Mutational analysis of an antibody Fv against a Rhodococcus DUF3263 domain-containing protein

Target, a DUF3263 domain-containing protein from Rhodococcus (possibly a single domain of it): MHLRLVPPPEDPKPTPPRPAPDLGWVRRSLGWCDLLRRERSLTGTEQALVVYAIEWAPYGGADAESVFVKFGVHRSKFLHMVQAAMTPRSTEPRRFTAVKAGLCQELLHAWQPSPDQASYGM

Starting antibody Fv: VH: QVQLQQSGAELARPGASVKLSCKASGYFSTLIIINWVKQRTGQGLEWIGEIFLLWGLKYYNEKFKGKATLTADKSSSTAYMQLSSLTSEDSAVYFCTRGVFPYDSSTRLKMYWGQGTLVTVSA VL: QAVVTQESALTTSPGETVTLTCRSSTGAVTDGYEANWVQEKPDHLFTGLIGGRNKRFPGVPARFSGSLIGDKAALTITGAQTEDEAIYFCALSGHEATVFGGGTKLTVL

This is the structural model for those sequences.
Amino acid sequence: MHLRLVPPPEDPKPTPPRPAPDLGWVRRSLGWCDLLRRERSLTGTEQALVVYAIEWAPYGGADAESVFVKFGVHRSKFLHMVQAAMTPRSTEPRRFTAVKAGLCQELLHAWQPSPDQASYGM
Amino acid sequence: QVQLQQSGAELARPGASVKLSCKASGYFSTLIIINWVKQRTGQGLEWIGEIFLLWGLKYYNEKFKGKATLTADKSSSTAYMQLSSLTSEDSAVYFCTRGVFPYDSSTRLKMYWGQGTLVTVSA
Amino acid sequence: QAVVTQESALTTSPGETVTLTCRSSTGAVTDGYEANWVQEKPDHLFTGLIGGRNKRFPGVPARFSGSLIGDKAALTITGAQTEDEAIYFCALSGHEATVFGGGTKLTVL
Repeated sequence: MHLRLVPPPEDPKPTPPRPAPDLGWVRRSLGWCDLLRRERSLTGTEQALVVYAIEWAPYGGADAESVFVKFGVHRSKFLHMVQAAMTPRSTEPRRFTAVKAGLCQELLHAWQPSPDQASYGM
Repeated sequence: QVQLQQSGAELARPGASVKLSCKASGYFSTLIIINWVKQRTGQGLEWIGEIFLLWGLKYYNEKFKGKATLTADKSSSTAYMQLSSLTSEDSAVYFCTRGVFPYDSSTRLKMYWGQGTLVTVSA
Repeated sequence: QAVVTQESALTTSPGETVTLTCRSSTGAVTDGYEANWVQEKPDHLFTGLIGGRNKRFPGVPARFSGSLIGDKAALTITGAQTEDEAIYFCALSGHEATVFGGGTKLTVL
């Protein structure tokens, strides 16, 4: 067995801090979510999940208690439900698929816990 | 104002790689979609793929998977397409286009085409 | 792989209405597709006409309209003008891919 069948990995590059979503991001993301609903890419129930996720994104997501009070599920299950809501429909235009994928990635990032999150603000 | 400026003509040997660029000058919205299109002499158009600059999401024509690699640098507003393992069938003019995305309220989008980049692959 | 078919050539006269069609080999052009229409004039001068569920791009003359007719996408030019002489490509964007038609050469005599 050879540890050098491919070039060695580069040294890990420092990951730059990711800015917390701001009110501008919230406004734009709610606009995307509303478009997806108007185009029937999301159901009303799916929209409600995604709106909640967007509104709490600037704060690193809602805590588990708030999620449980609102949706009756654990925080991890809620995020799985958001991800499922953002799964592309087989018959929709690719630009809506891309919006779902991109926004979902941002939401999951914003809801990730981080020990150093407070040191970068929001 | 938004303009698409493509890199200059490429002359390459079979087996080499080339990297084409497409720079969108002017004010950017966060919702720019760049498509790449191939046109061989006297032929129609082939879609190669697209990249969503905001998220770096990429979609490829299956025919061009392994041939084309799409990347972007959001800080310079530049999309790139690398063509690898070149053959004479890759000789063509390559266009980038800016697609319309109807919910971009920060600009009034229209379909812009770059001027094209000629790639010539010869022995 | 889908094949997108267009008329190879059409001839019209100034002031006439002409309709170009765009058909997929995989069946009807439906809600899962977006038809895009692009005009090519000499020296690779491409102009987008129609996209985003048959919407005319800003600055495109009102005589151009996109629609679905039966199982095909259509581009209608109402009151063709001599400057409309060009090659017209449709591109059908489905869930996985975009496929260009072969182009229609429109002659305006």

The site spans two helical stretches of the target, one bearing Trp32 and Leu35, the other Arg94, Arg95, Ala98 and Val99, with Pro93 in the adjoining loop. Binder residues are marked HC (heavy chain) or LC (light chain), and unmarked residues are the target's. Numbering is sequential along each chain. All structures and binding changes described here are computed, not measured.

Trial 1 combines HC F52M and LC G94Y. HC Phe52, in CDR-H2, rests against target Arg95 and Ala98, and LC Gly94, in CDR-L3, makes a backbone hydrogen bond to Arg94. With both mutations in place, the binder is predicted to bind far worse, and the starting design remains the running best. The variant cannot be placed reliably on the target. Losing the ring or crowding Arg94 could each be responsible.

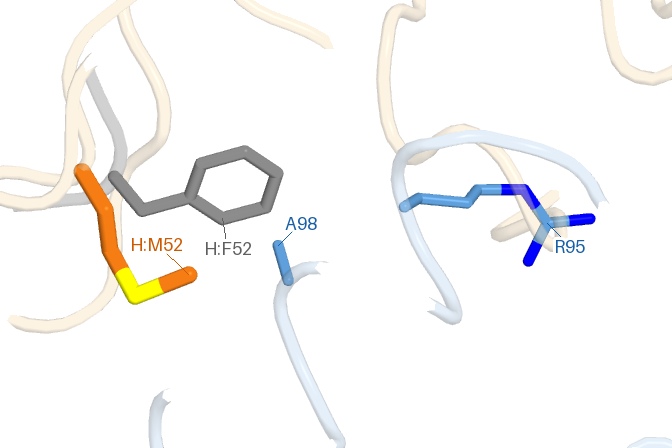
HC F52M overlaid on the earlier pose near Arg95 and Ala98, with the old side chain gray, the new one orange and target residues blue. The close-ups each come from a single predicted structure, whose polar contacts are dashed; the text follows the consensus of the predictions, so the two can differ.

Trial 2 makes HC F52Y alone, adding a hydroxyl to the ring that touches Arg95 and Ala98. Relative to the running best, the variant is expected to bind better, and it is carried forward. HC Tyr52 keeps the Ala98 contact but no longer lies against Arg95. A more polar ring may suit the charged surroundings, although the contacts do not explain the gain.

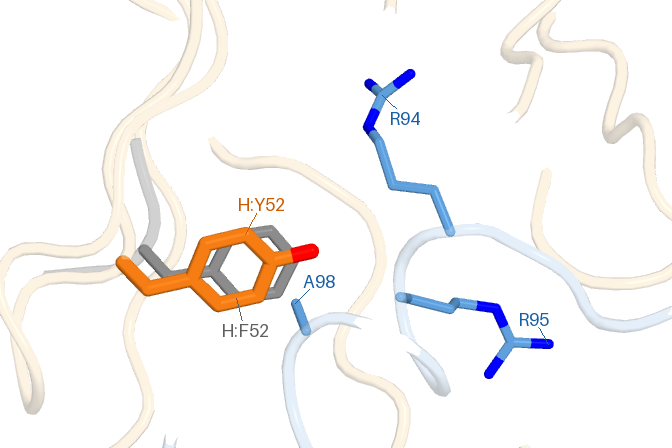
HC F52Y with target Arg94, Arg95 and Ala98.

Trial 3 pairs HC Y52G with HC L54T, replacing CDR-H2 residues that contact Ala98 and Trp32, respectively. According to the prediction, this variant binds far worse than the running best, and it is dropped. No dependable pose emerges. Both mutations remove nonpolar surface, which probably leaves the loop with too little to hold against the helices.

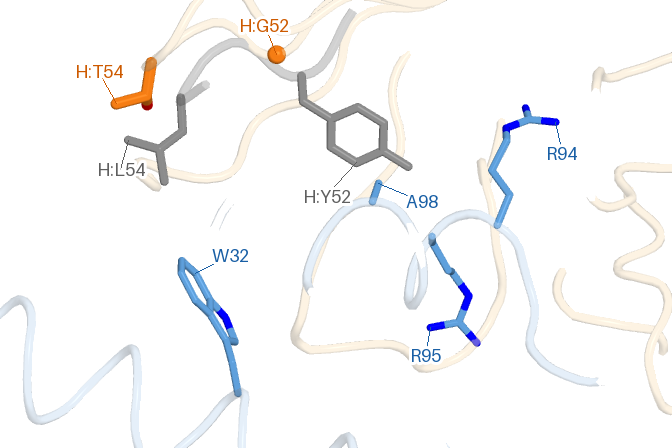
HC Y52G and HC L54T overlaid on the earlier pose, with target Trp32, Arg94, Arg95 and Ala98.

Trial 4 introduces HC E50Y and HC Y59Q. HC Glu50 forms a salt bridge with Arg94, and HC Tyr59 lies against Arg94 and Ala98. With these mutations, modelled binding is far weaker, and the running best stands. The position of the binder becomes uncertain. Arg94 stands to lose both a countercharge and an aromatic neighbour, and this trial cannot separate the two effects.

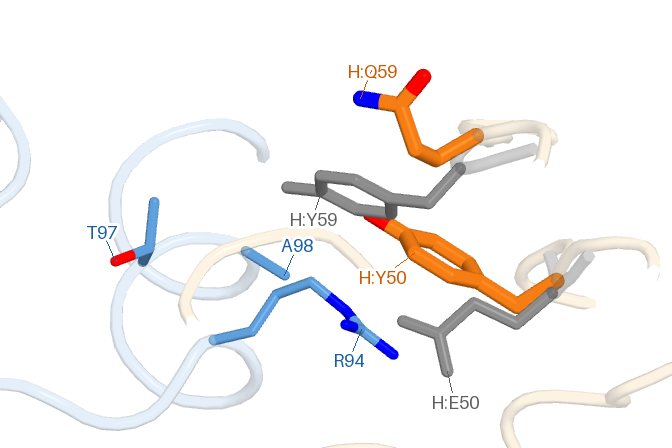
HC E50Y and HC Y59Q overlaid on the earlier pose, with target Arg94, Thr97 and Ala98.

Trial 5 changes only the salt-bridge partner of Arg94, through HC E50L. Relative to the running best, predicted binding is far worse, and the mutation is discarded. The binder adopts a different pose, in which HC Leu50 makes no consistent target contact. Since neither leucine nor tyrosine can offset the charge of an arginine, a missing carboxylate is a plausible explanation for both this result and the previous one.

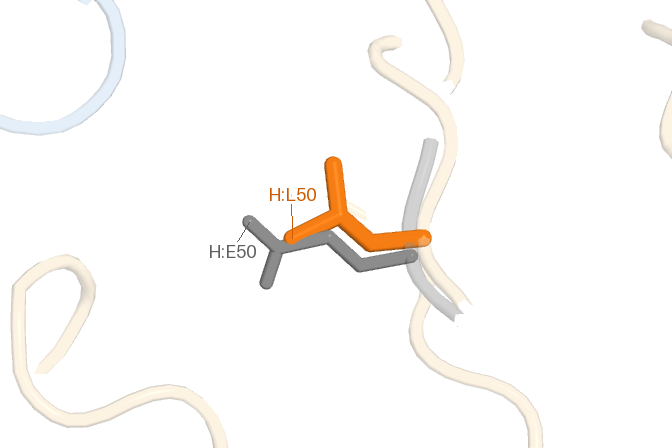
HC E50L with the old binder overlaid on the new pose, where no target residue is near enough to be drawn.

Trial 6 combines HC L31I in CDR-H1 with HC Y103P in CDR-H3. Both original residues contact Trp32. The prediction has this variant binding better, and it becomes the running best. HC Ile31 and HC Pro103 still meet Trp32, so no new partner accounts for the gain. Isoleucine may fit the indole better, or proline may stiffen its loop, but neither can be credited alone.

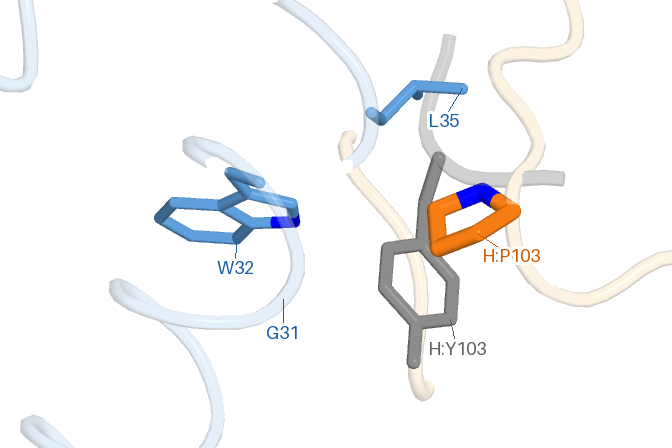
HC Y103P with target Gly31, Trp32 and Leu35.

Trial 7 makes HC L53I and LC G52E. HC Leu53 has no persistent target contact, while LC Gly52, in CDR-L2, only grazes Arg95. With the pair in place, the binder is predicted to bind better, and both mutations are kept. HC Ile53 stays out of contact, but LC Glu52 lies along Arg95 and forms a salt bridge with it. Elsewhere, HC Ile31 gains contact with Val99 and HC Trp47 with Arg94. LC Arg53 loses its salt bridge to Glu39 and its contact with Pro93, but also no longer holds its positive charge close to Arg95. Better charge balance around Arg95 is the likeliest reason for the gain, though the glutamate is not tested alone.

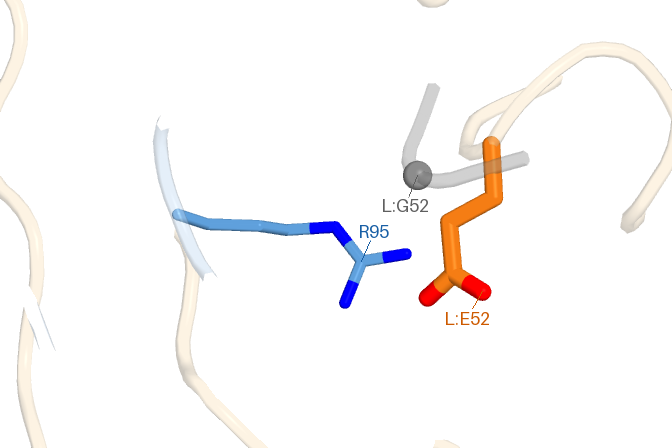
LC G52E with target Arg95.

Trial 8 alters CDR-L1 with LC G32F and LC E34N. LC Gly32 brushes Thr91, Glu92 and Pro93, while LC Glu34 sits against Pro93 and Arg95 and forms a salt bridge with the latter. Compared with the running best, the variant is expected to bind worse, and it is set aside. Neither new residue holds a target contact. LC Glu52 loses its close packing with Arg95 and HC Ile31 leaves Val99, although HC Pro103 settles against Gly31 and Trp32. The lost salt bridge is a likely cause, but the bulk of the phenylalanine may contribute.

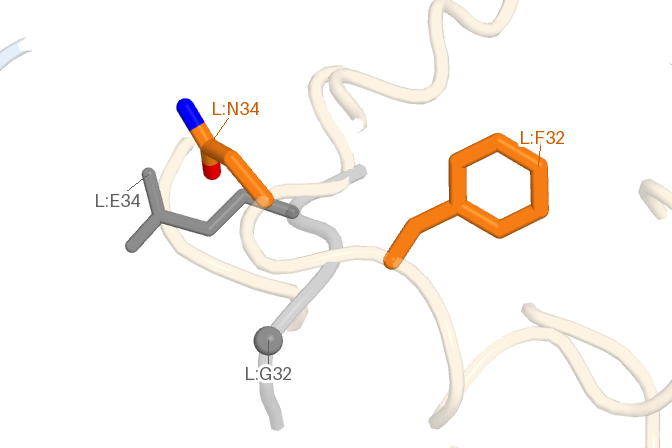
LC G32F and LC E34N with the old binder overlaid on the new pose, where no target residue is near enough to be drawn.

Trial 9 combines HC L57I and HC P102Y. HC Leu57 contacts Ala98 and Ala101, and HC Pro102 only skims Trp32 and Leu35. According to the prediction, the variant binds about as well as the running best, which is retained. HC Ile57 additionally reaches Gly102, while HC Tyr102 remains marginal. HC Tyr52 gains Arg95 and HC Pro103 gains Gly31 and Trp32, but HC Ile31 loses Val99. These shifts may be minor or may cancel.

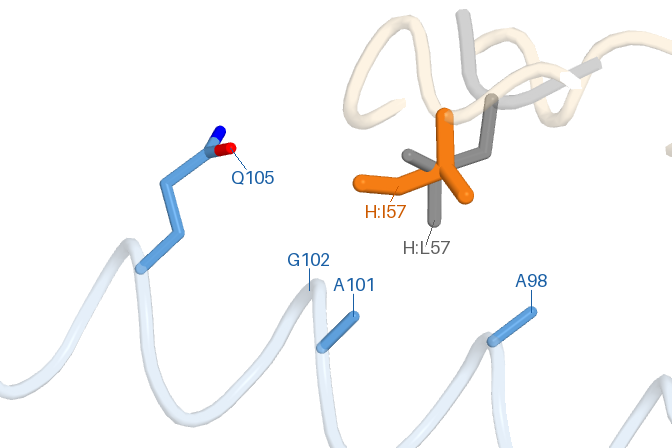
HC L57I with target Ala98, Ala101, Gly102 and Gln105.

Trial 10 makes LC H95S in CDR-L3, where the histidine lightly touches Arg89, Glu92 and Arg94. With serine in place, computed binding is weaker, so the histidine stays. LC Ser95 retains only a faint contact with Arg94. The larger side chain may usefully cover the target loop, but such light contacts explain the loss only in part.

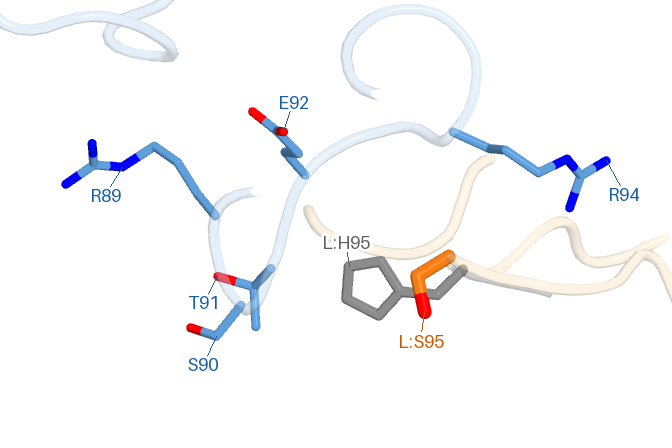
LC H95S with target Arg89, Ser90, Thr91, Glu92 and Arg94.

Trial 11 pairs HC Y59H with HC P103L. HC Tyr59 contacts Arg94 and Ala98, whereas HC Pro103 only grazes Gly31 and Trp32 in the running best. Relative to that design, the variant is predicted to bind far worse and is not kept. HC Leu103 meets Trp32 and Leu35 and makes a backbone hydrogen bond to Arg38. However, HC His59 touches only Arg94, HC Trp47 loses Arg94, and HC Leu57 loses Ala101. Looser packing along this helix may outweigh the added contacts, or the proline may be needed to shape CDR-H3.

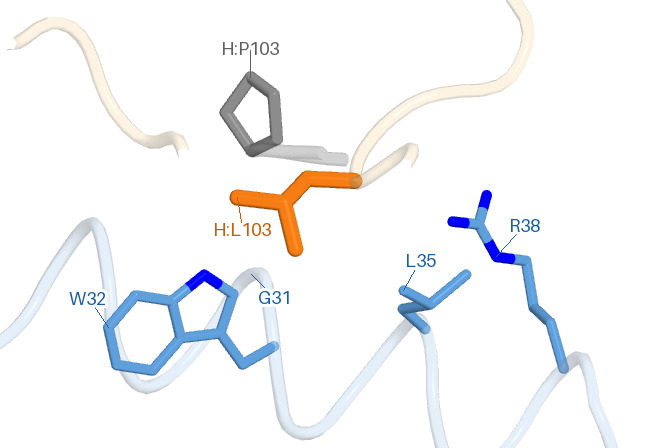
HC P103L with target Gly31, Trp32, Leu35 and Arg38.

Trial 12 makes HC I31M, replacing a side chain that spans Trp32 and Val99. The prediction has this variant binding worse than the running best, and isoleucine is retained. HC Met31 keeps Trp32 but misses Val99, while HC Tyr52 gains Arg95 and HC Pro103 gains Gly31 and Trp32. The compact, beta-branched isoleucine probably fits better than flexible methionine. Losing Val99 is unlikely to be the whole reason, because trial 9 loses the same contact at no clear cost.

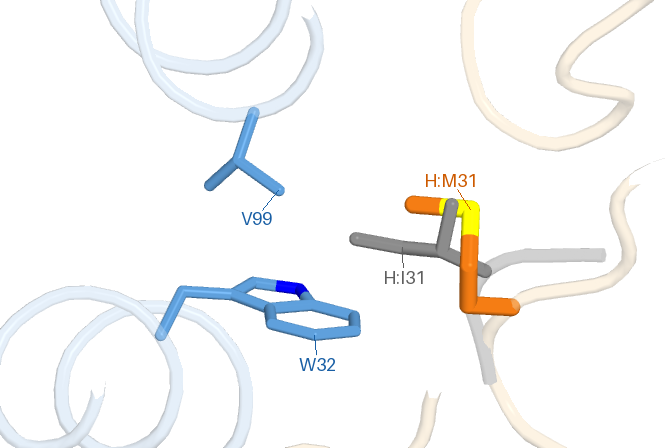
HC I31M with target Trp32 and Val99.

Trial 13 combines HC S29L with the reversion HC I31L. HC Ser29 just reaches Arg28, and HC Ile31 contacts Trp32 and Val99. With both leucines in place, the binder is expected to bind worse, and neither is adopted. HC Leu29 remains peripheral, HC Leu31 touches only Trp32, and HC Pro103 again moves against Gly31 and Trp32. The result fits a preference for isoleucine at HC position 31, although HC S29L may share the responsibility.

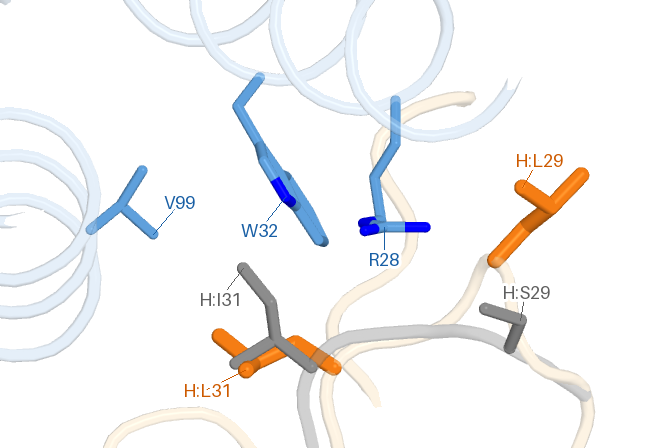
HC S29L and HC I31L with target Arg28, Trp32 and Val99.

Trial 14 introduces HC S29E and HC Y52N, replacing the serine at the edge of Arg28 and the tyrosine against Ala98. Relative to the running best, modelled binding is far worse, and the variant is dropped. It has no reliable pose, so any pairing of the glutamate with Arg28 cannot be assessed. Loss of the ring is the likely cause, as in trials 1 and 3, though each of these variants carries a second mutation.

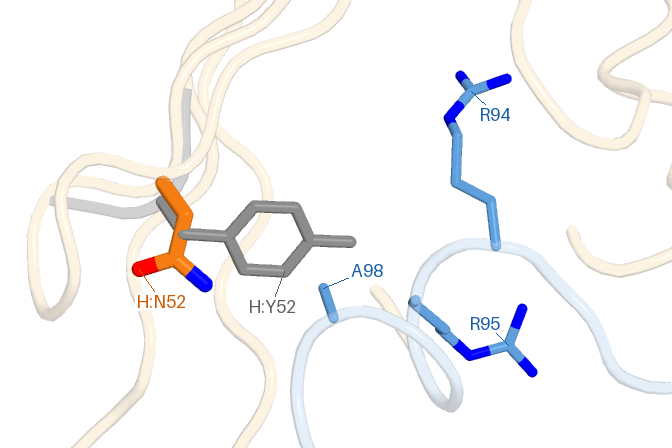
HC Y52N overlaid on the earlier pose, with target Arg94, Arg95 and Ala98.

The overall best is the trial 7 design, which carries HC L31I, HC F52Y, HC L53I, HC Y103P and LC G52E. It is predicted to bind far better than the starting design, and its interface is modelled with confidence.

Final Fv: VH: QVQLQQSGAELARPGASVKLSCKASGYFSTIIIINWVKQRTGQGLEWIGEIYILWGLKYYNEKFKGKATLTADKSSSTAYMQLSSLTSEDSAVYFCTRGVFPPDSSTRLKMYWGQGTLVTVSA VL: QAVVTQESALTTSPGETVTLTCRSSTGAVTDGYEANWVQEKPDHLFTGLIGERNKRFPGVPARFSGSLIGDKAALTITGAQTEDEAIYFCALSGHEATVFGGGTKLTVL

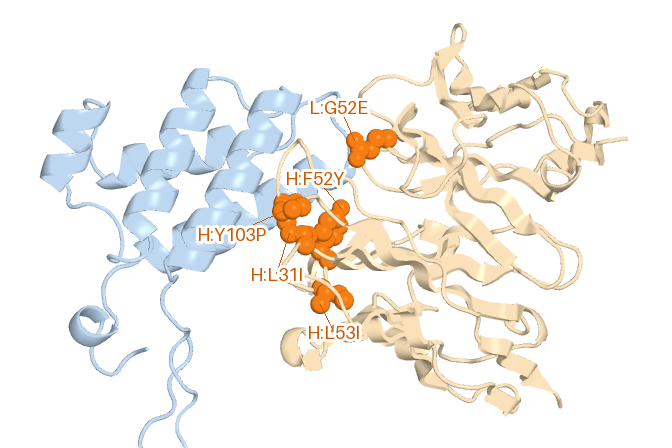
The final complex, with the target pale blue, the binder pale orange and side chains that differ from the start as orange spheres.

Against this target, the predictions favor acidic partners for the adjacent arginines and close nonpolar packing on the helices. HC Glu50 pairs with Arg94, supported by HC Trp47, HC Tyr59 and hydrogen bonds from LC Gly94, LC Ala97 and LC Thr98. LC Glu34 and LC Glu52 pair with Arg95. Tyrosine is preferred at HC 52 over Ala98, and isoleucine at HC 31 between Trp32 and Val99. HC Leu54, HC Trp55, HC Leu57 and HC Phe101 complete the nonpolar face, and HC Ser105 hydrogen-bonds to Arg38, though none of these is tested alone. The predictions disfavor removing the HC Glu50 charge, placing methionine at HC 31 or shortening LC His95 to serine. Paired mutations also argue, less directly, against giving up the ring at HC 52, the tyrosine at HC 59 or the acid at LC 34.